Designing a minibinder for a bacterial peptidyl-prolyl cis-trans isomerase

Target, a bacterial peptidyl-prolyl cis-trans isomerase: MKKIILTIAVAVLGTSSFGAEATKKETVAKTKPTKVEAPKVVTETEIVEVLKGNGPEAVIGKMVTVHYTGKLTNGTKFDSSLDRNSPFTFQLGTGQVIPGWEKGVAGMKVGGKRKLTIPSKDGYGERGAPPVIPPNSTLVFDVELLDVK

Starting binder: MEKILKELRKEYGYGPRSIPDYYLLKEIQKEPKTKEELKKVYEKIKKDYGIEMPFSEFEKRYEEFKEEIKRILKKQ

Backbone model:
């Protein structure tokens, strides 16, 4: 738990501001990681099943209704249907959503939750989606499937 | 344009939609009047974003988007 603190460094100065984004040098603080991982090169949409649902399955052609929260890899939330209190409905397999969602929502069952990590080629590419999603962004979505019709 | 985009995001989100509202709004401000003009908009957006939706799905999204904008303008 608290074993390794350190610190710093201080050699530092207490206030160093370095450009901070942390340079490359990683210093082990005694922390336990709430670690922000180093930038991972994500080349394919990654799908983590957080909770497997028991209801109907999202298959191509069906209308699916979800709640979602989308963030950039630095943690910035750019959108959430929960903040609007308004679930999002789309027809799977028709190109209404970015490819990472087509890949990541297919096969979910109602009541289920997934975390999707979507590289820019499966998201908004080199152009991004102004003003909130920069070019070449990897996107992280938490998705809960609410209904399939 | 920026005010409308903010209201669209607030009311409907940017979400996972394959066509960013910014680009769709820019193209409809040119007021395509015919299906041929709308097809040109579709082809430009498809090329720029690599969208794999058929034109019929783009037409549905275009009409939906116009209705969303009308609703936002009525709330003002």
């Amino acid at each position: 738990m608290k074993k390794i603190i350190l610190t710093i460094a201080v050699a530092v100065l207490g206030t160093s501001s370095f450009g901070a984004e942390a340079t490359k040098k990683e210093t082990v603080a005694k922390t336990k990681p709430t670690k922000v991982e180093a930038p991972k090169v994500v080349t394919e949409t990654e799908i983590v099943e957080v909770l497997k649902g028991n209801g109907p399955e999202a298959v191509i052609g069906k209308m699916v209704t979800v709640h979602y929260t989308g963030k950039l890899t630095n943690g910035t939330k750019f959108d959430s249907s929960l903040d609007r209190n308004s679930p999002f409905t789309f027809q799977l397999g028709t190109g209404q959503v970015i490819p990472g969602w087509e890949k990541g929502v297919a096969g979910m069952k109602v009541g289920g939750k997934r975390k999707l990590t979507i590289p820019s080629k499966d998201g908004y590419g080199e152009r991004g989606a102004p003003p909130v999603i920069p070019p070449n962004s990897t996107l992280v979505f938490d998705v809960e499937l609410l209904d399939v019709k | 344009m920026e005010k409308i985009l903010k209201e669209l995001r607030k009311e409907y989100g940017y979400g996972p939609r394959s066509i960013p509202d910014y680009y769709l709004l820019k193209e409809i401000q040119k007021e395509p009047k015919t299906k041929e003009e709308l097809k040109k908009v579709y082809e430009k957006i498809k090329k720029d974003y690599g969208i794999e939706m058929p034109f019929s799905e783009f037409e549905k999204r275009y009409e939906e988007f116009k209705e969303e904008i009308k609703r936002i303008l009525k709330k003002q």

Every structure and every change in binding described here is computed, not measured.

1. Is it correct to say that the binder variant Y12->F/P20->K outperforms the starting design, the first baseline? Prediction: Incorrect; it underperforms by a wide margin. In the baseline, binder Y12 makes a backbone hydrogen bond to target R84, and binder P20 rests against target Y124 and A129. The variant cannot be placed reliably on the target. A long, charged lysine may fit poorly where the compact proline sits, though neither swap is tested alone.

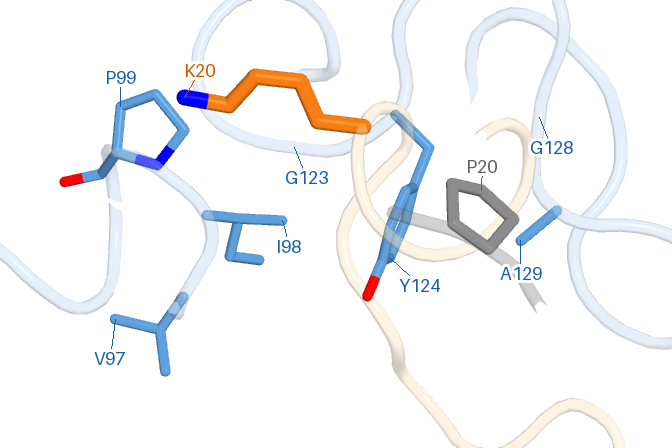
P20->K overlaid on the baseline pose, with the old side chain gray, the new one orange and target residues, including Y124 and A129, blue. Each close-up shows one of several predicted models, with close polar atoms joined by dashes; the text goes by what most predictions agree on, which may be fewer bonds.

2. Briefly: what does Y12->A/D48->E do to binding? Prediction: It impairs it. Binder A12 keeps the backbone hydrogen bond to target R84. Binder D48 forms a salt bridge with target R127, whereas E48 only grazes it. The longer acid may misplace its charge, and losing the tyrosine ring may also matter.

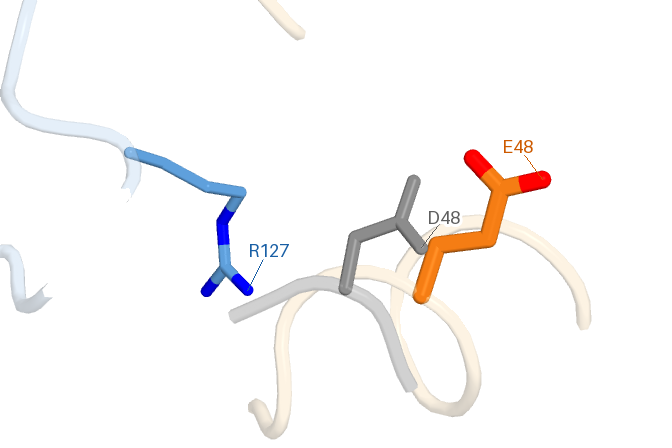
D48->E beside target R127.

3. Should R9->K/S18->N/Y22->F be considered a gain-of-binding variant? Prediction: No, it loses heavily, and no dependable bound arrangement emerges. In the baseline, binder R9 and Y22 touch target V132 and P130 respectively, while binder S18 hydrogen-bonds to the backbone of target G95 and Q96. Asparagine may be too large for that close fit, but any of the swaps could be responsible.

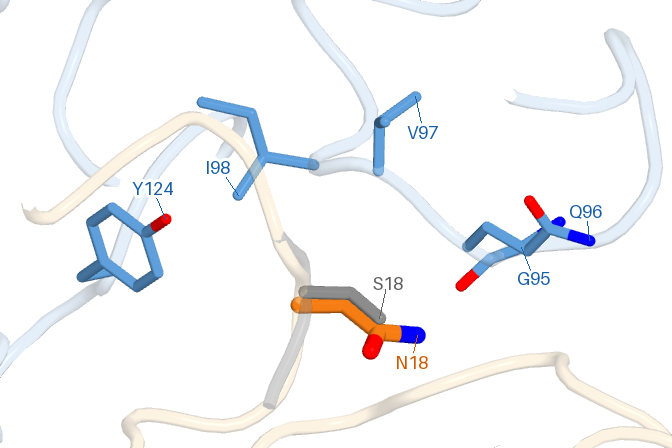
S18->N overlaid on the baseline pose, near target G95, Q96 and V97.

4. Claim: the P16->V/E57->L variant and the baseline bind about equally. True or false? Prediction: False; the variant binds worse. Binder P16 sits in a hydrophobic pocket of target Y68, F88, V97 and W101. Valine stays there, trading target V97 for F141, while binder L57 loses the hydrogen bond that E57 makes to target Q96. Either a poorer pocket fit or the missing bond could explain the drop.

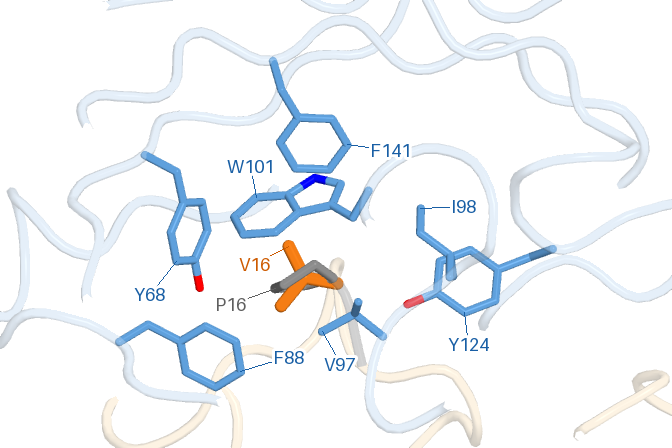
P16->V among target Y68, F88, V97, W101 and F141.

5. Is it correct to say that P16->I/M53->L outperforms the baseline in binding? Prediction: Incorrect; it underperforms. Binder L53 touches target G95 as methionine does. Isoleucine, like valine, reaches target F141 and loses target V97. The repeated pattern suggests that proline's ring suits this pocket better than a branched side chain, although both variants carry a second swap.

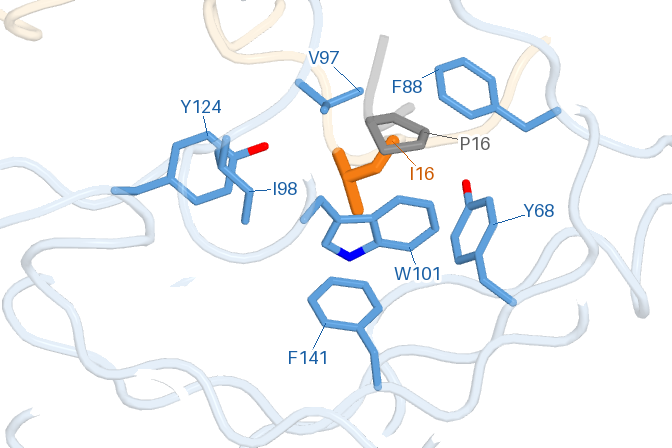
P16->I among target Y68, F88, V97, W101 and F141.

6. Briefly: how does R9->Q/G15->N/D48->E affect binding? Prediction: It impairs it severely. In the baseline, binder R9 touches target V132, binder G15 makes backbone hydrogen bonds to target D79 and Y124, and binder D48 pairs with target R127. The variant's placement is too uncertain to show which contacts fail.

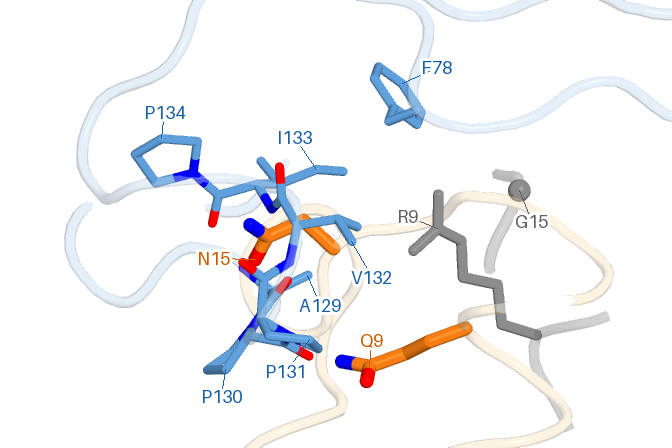
G15->N and R9->Q overlaid on the baseline pose, near target F78, P131 and V132.

7. Should E11->Y/P20->V/D48->Q be considered a gain-of-binding variant? Prediction: No, it binds far worse and finds no convincing position. Binder E11 only skims target R84, so it has little contact to lose. Likelier causes are valine disturbing the fit against target Y124 and A129, or neutral glutamine giving up the salt bridge to target R127.

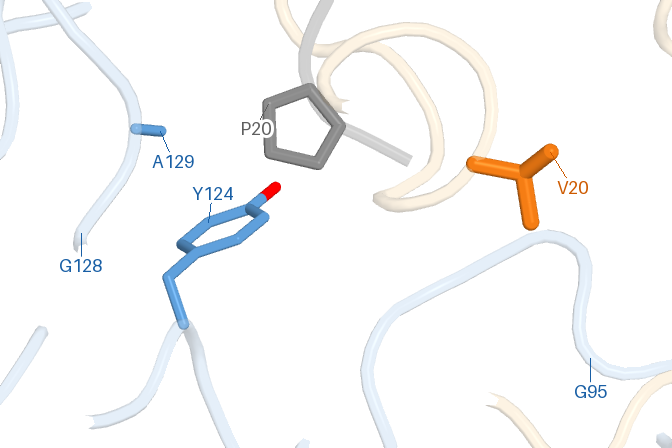
P20->V overlaid on the baseline pose, near target Y124, G128 and A129.

8. Claim: D48->E/M53->F binds about as well as the baseline. True or false? Prediction: False; it binds worse. Binder F53 still lies against target G95, but binder E48 has a backbone hydrogen bond to target R127 in place of the salt bridge. Binder S18 also exchanges its packing against target V97 for a hydrogen bond. As in variant 2, the lost charge pairing may contribute.

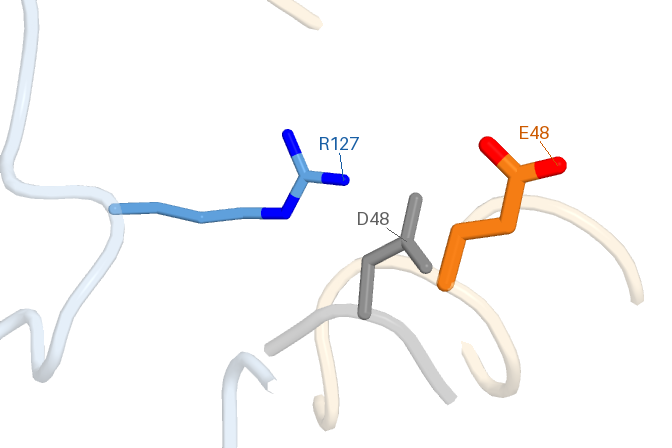
D48->E next to target R127.

9. Is it correct to say that K10->E/R17->F outperforms the baseline in binding? Prediction: Incorrect; it underperforms. Binder position 10 still only brushes target R84, and binder F17 keeps arginine's contacts with target F88 and Y124. However, the binder shifts, and its R9, Y14 and Y23 lose contact with target V132, P131 and R127 respectively. That shift may be the cost, but it cannot be traced to one swap.

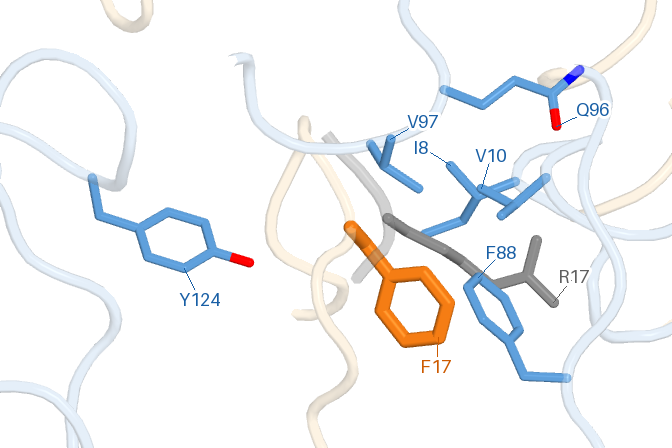
R17->F near target F88 and Y124, with the old binder overlaid on the new pose.

10. Briefly: what does Y14->P/P16->F do to binding? Prediction: It impairs it greatly, leaving no trustworthy model of the complex. In the baseline, binder Y14 makes a backbone hydrogen bond to target D79 and leans on target P131 and V132. Proline lacks a backbone NH and may distort this loop, while phenylalanine may overfill the pocket that holds binder P16.

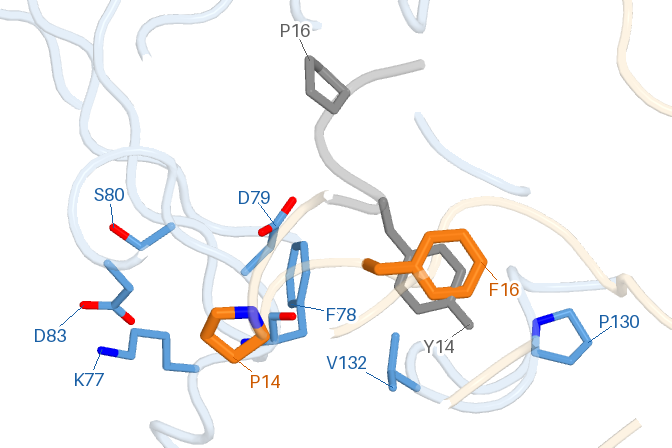
Y14->P/P16->F overlaid on the baseline pose, near target F78, D79 and V132.

11. Should Y14->F/E57->K be considered a gain-of-binding variant? Prediction: Yes, it gains binding and becomes the baseline. Binder F14 leaves target P131 and nestles among target F78, D79, Y124, A129, V132 and I133. Shedding the hydroxyl plausibly lets the ring enter this largely nonpolar hollow. Binder K57 stays against target T94 and hydrogen-bonds to target Q91 instead of Q96, which may also help.

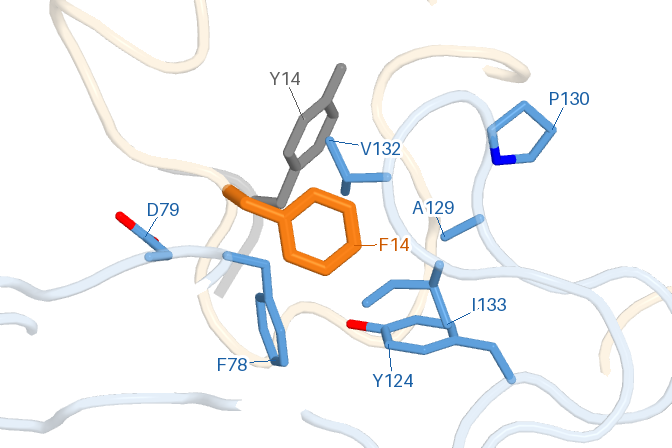
Y14->F among target F78, Y124, A129, V132 and I133.

12. Claim: F14->L/G15->R/Y23->W and the new baseline bind about equally. True or false? Prediction: False; the variant binds better, and all three swaps carry forward. Binder L14 touches less of the hollow, but binder R15 adds packing against target F88. Binder W23 keeps target P130, extends its larger ring to target R127 and hydrogen-bonds to the backbone of target G128. These gains appear to outweigh the losses, which include binder D48's salt bridge.

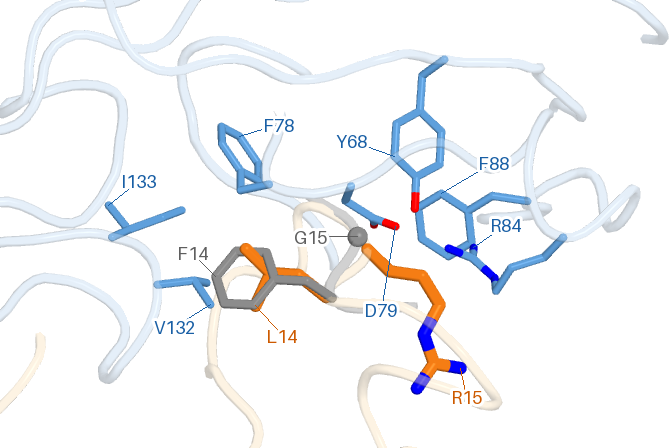
F14->L and G15->R near target Y68, F78, D79 and F88.

13. Is it correct to say that K10->Q/R15->Y outperforms the baseline in binding? Prediction: Incorrect; it falls far short. Binder position 10 remains at the fringe of target R84. Unlike R15, which lies against target F88, binder Y15 enters the hollow around target F78 and I133, and binder L14 loses both of those contacts. The neighbors seem to compete for one site. Binder Y12 also loses its bond to target R84.

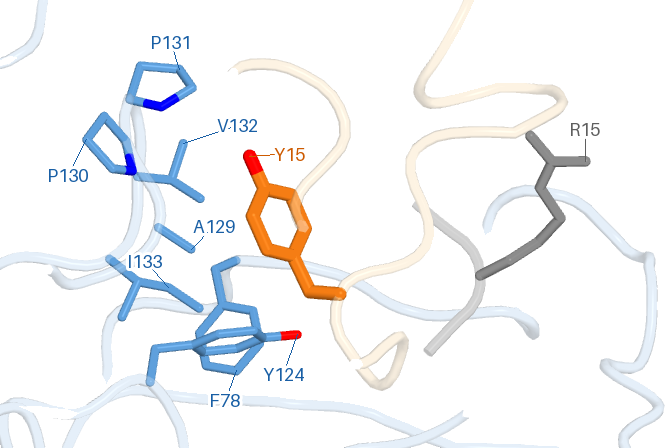
R15->Y near target F78, V132 and I133, with the old binder overlaid on the new pose.

14. Briefly: how does L14->M/R17->F affect binding? Prediction: It improves it, and this variant becomes the baseline. Flexible binder M14 keeps leucine's contacts and adds target A129 and V132, while binder F17 gains aromatic contact with target F88. The extra nonpolar packing plausibly offsets binder R15's lost backbone bonds to target Y68 and D79. R17->F also appears in the losing variant 9, so its own contribution is uncertain.

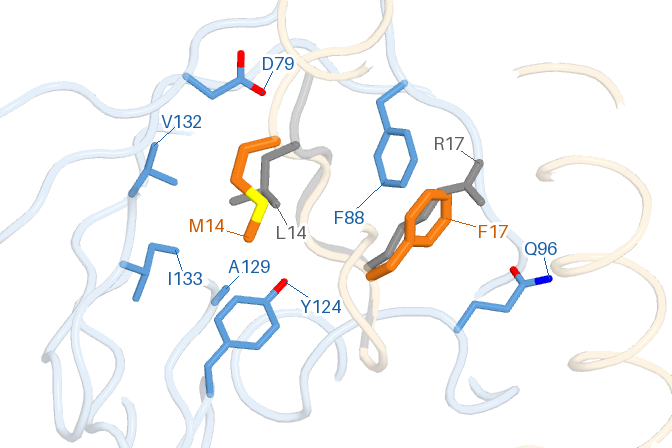
L14->M/R17->F near target F88, A129 and V132, with the old binder overlaid on the new pose.

15. Should P20->L/D48->E be considered a gain-of-binding variant? Prediction: No, it loses sharply and cannot be positioned with confidence. Binder D48 hardly reaches target R127 in this baseline, so suspicion falls on losing binder P20 from its seat against target Y124 and A129. Lysine, valine and leucine there all accompany large losses, suggesting that proline's shape or rigidity matters.

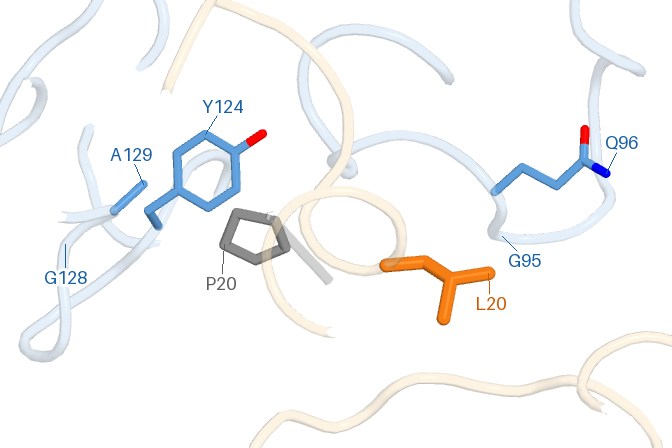
P20->L overlaid on the baseline pose, near target Y124, G128 and A129.

16. Claim: I4->M/K26->A binds about as well as the baseline. True or false? Prediction: False; it binds far worse. Neither position has a lasting target contact before or after, so direct contacts do not explain this. Binder R9, M14 and W23 lose touch with target P131, I133 and R127 respectively, perhaps through a change in how the binder's helices sit.

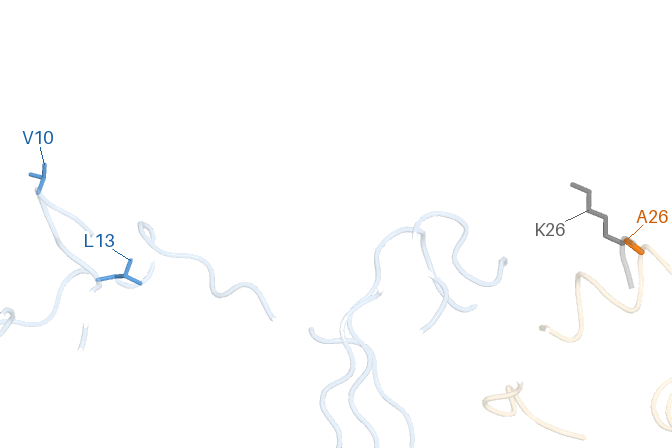
K26->A with target V10 and L13.

17. Is it correct to say that M14->Y/W23->Y outperforms the baseline in binding? Prediction: Incorrect; it underperforms. Binder Y14 misses target Y124, A129 and I133, which methionine reaches, consistent with a hydroxyl being unwelcome in the hollow. Binder Y23 still lies against target R127 and P130, but bonds to the backbone of target R127 instead of G128. Either reversion may contribute.

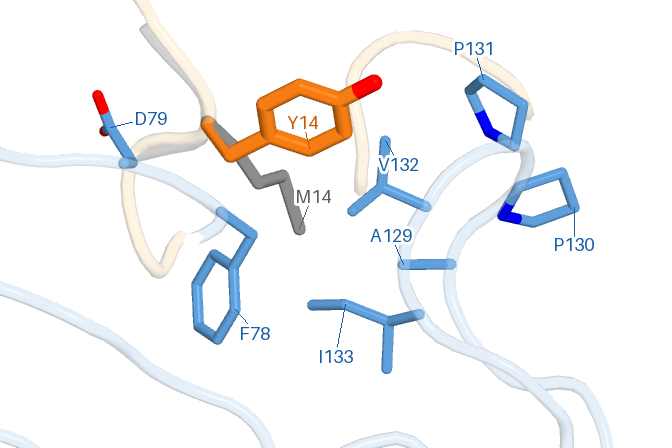
M14->Y near target F78, D79, A129, V132 and I133.

18. Briefly: what does W23->Y/K57->D do to binding? Prediction: It impairs it. Binder Y23 retains only target P130, losing tryptophan's contacts with target R127 and G128. The short, acidic binder D57 loses lysine's bond to target Q91 and scarcely meets target T94, while binder M53 leaves target G95. Both patches appear to loosen.

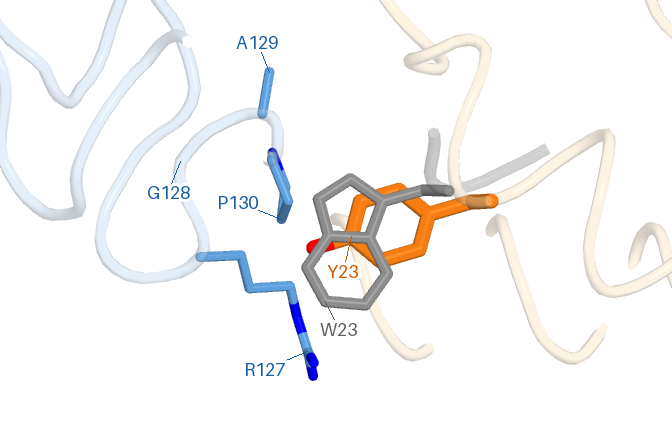
W23->Y beside target R127, G128, A129 and P130.

19. Should R9->K/E31->K be considered a gain-of-binding variant? Prediction: No, it loses binding. Binder K9 trades arginine's contact with target P131 for one with target V132 and a hydrogen bond to the backbone of target F78. Binder position 31 makes no consistent target contact in either form. The contacts offer no clear reason for the loss.

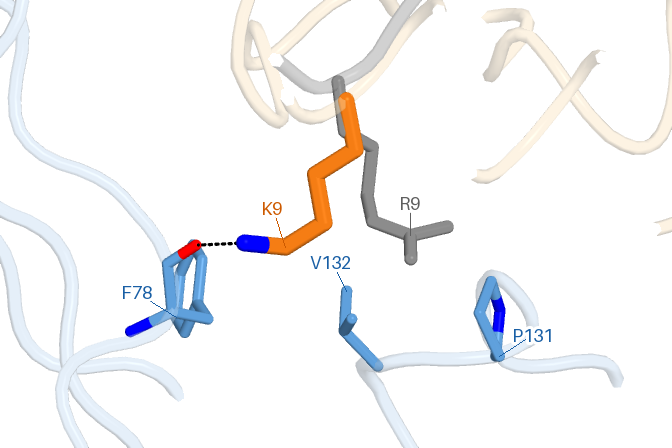
R9->K near target F78, P131 and V132.

The best design overall is variant 14, which carries Y14->M/G15->R/R17->F/Y23->W/E57->K relative to the start. It is predicted to bind far better than the starting design, and its interface is modelled with confidence.

Final binder: MEKILKELRKEYGMRPFSIPDYWLLKEIQKEPKTKEELKKVYEKIKKDYGIEMPFSKFEKRYEEFKEEIKRILKKQ

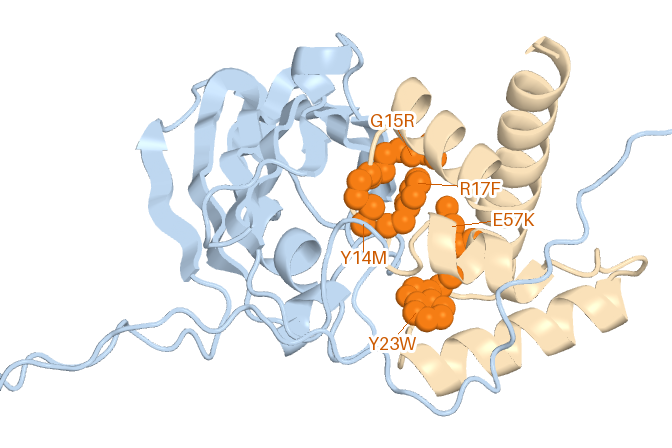
The final complex, with the target pale blue, the binder pale orange and side chains that differ from the start as orange spheres.

The predictions favor an interface carried by the binder loop from position 14 to 20. Position 14 does best with a nonpolar side chain, such as methionine, in the hollow around target F78, Y124, V132 and I133. Binder P16 fills the aromatic pocket of target Y68, F88 and W101, with binder R15 and F17 also against target F88. Small, polar binder S18 bonds to the backbone of target G95 and Q96, and compact binder P20 fits against target Y124 and A129. Beyond the loop, the favored choices are tryptophan at binder position 23, spanning target R127 to P130, and lysine at 57, reaching target Q91.

In the binder, the predictions argue against replacing P16, S18 or P20, placing tyrosine at 14 or 15, or lengthening D48 to glutamate. Positions away from the interface, such as I4 and K26, cannot be assumed free to change either. Because every variant combines swaps, each of these preferences remains an inference.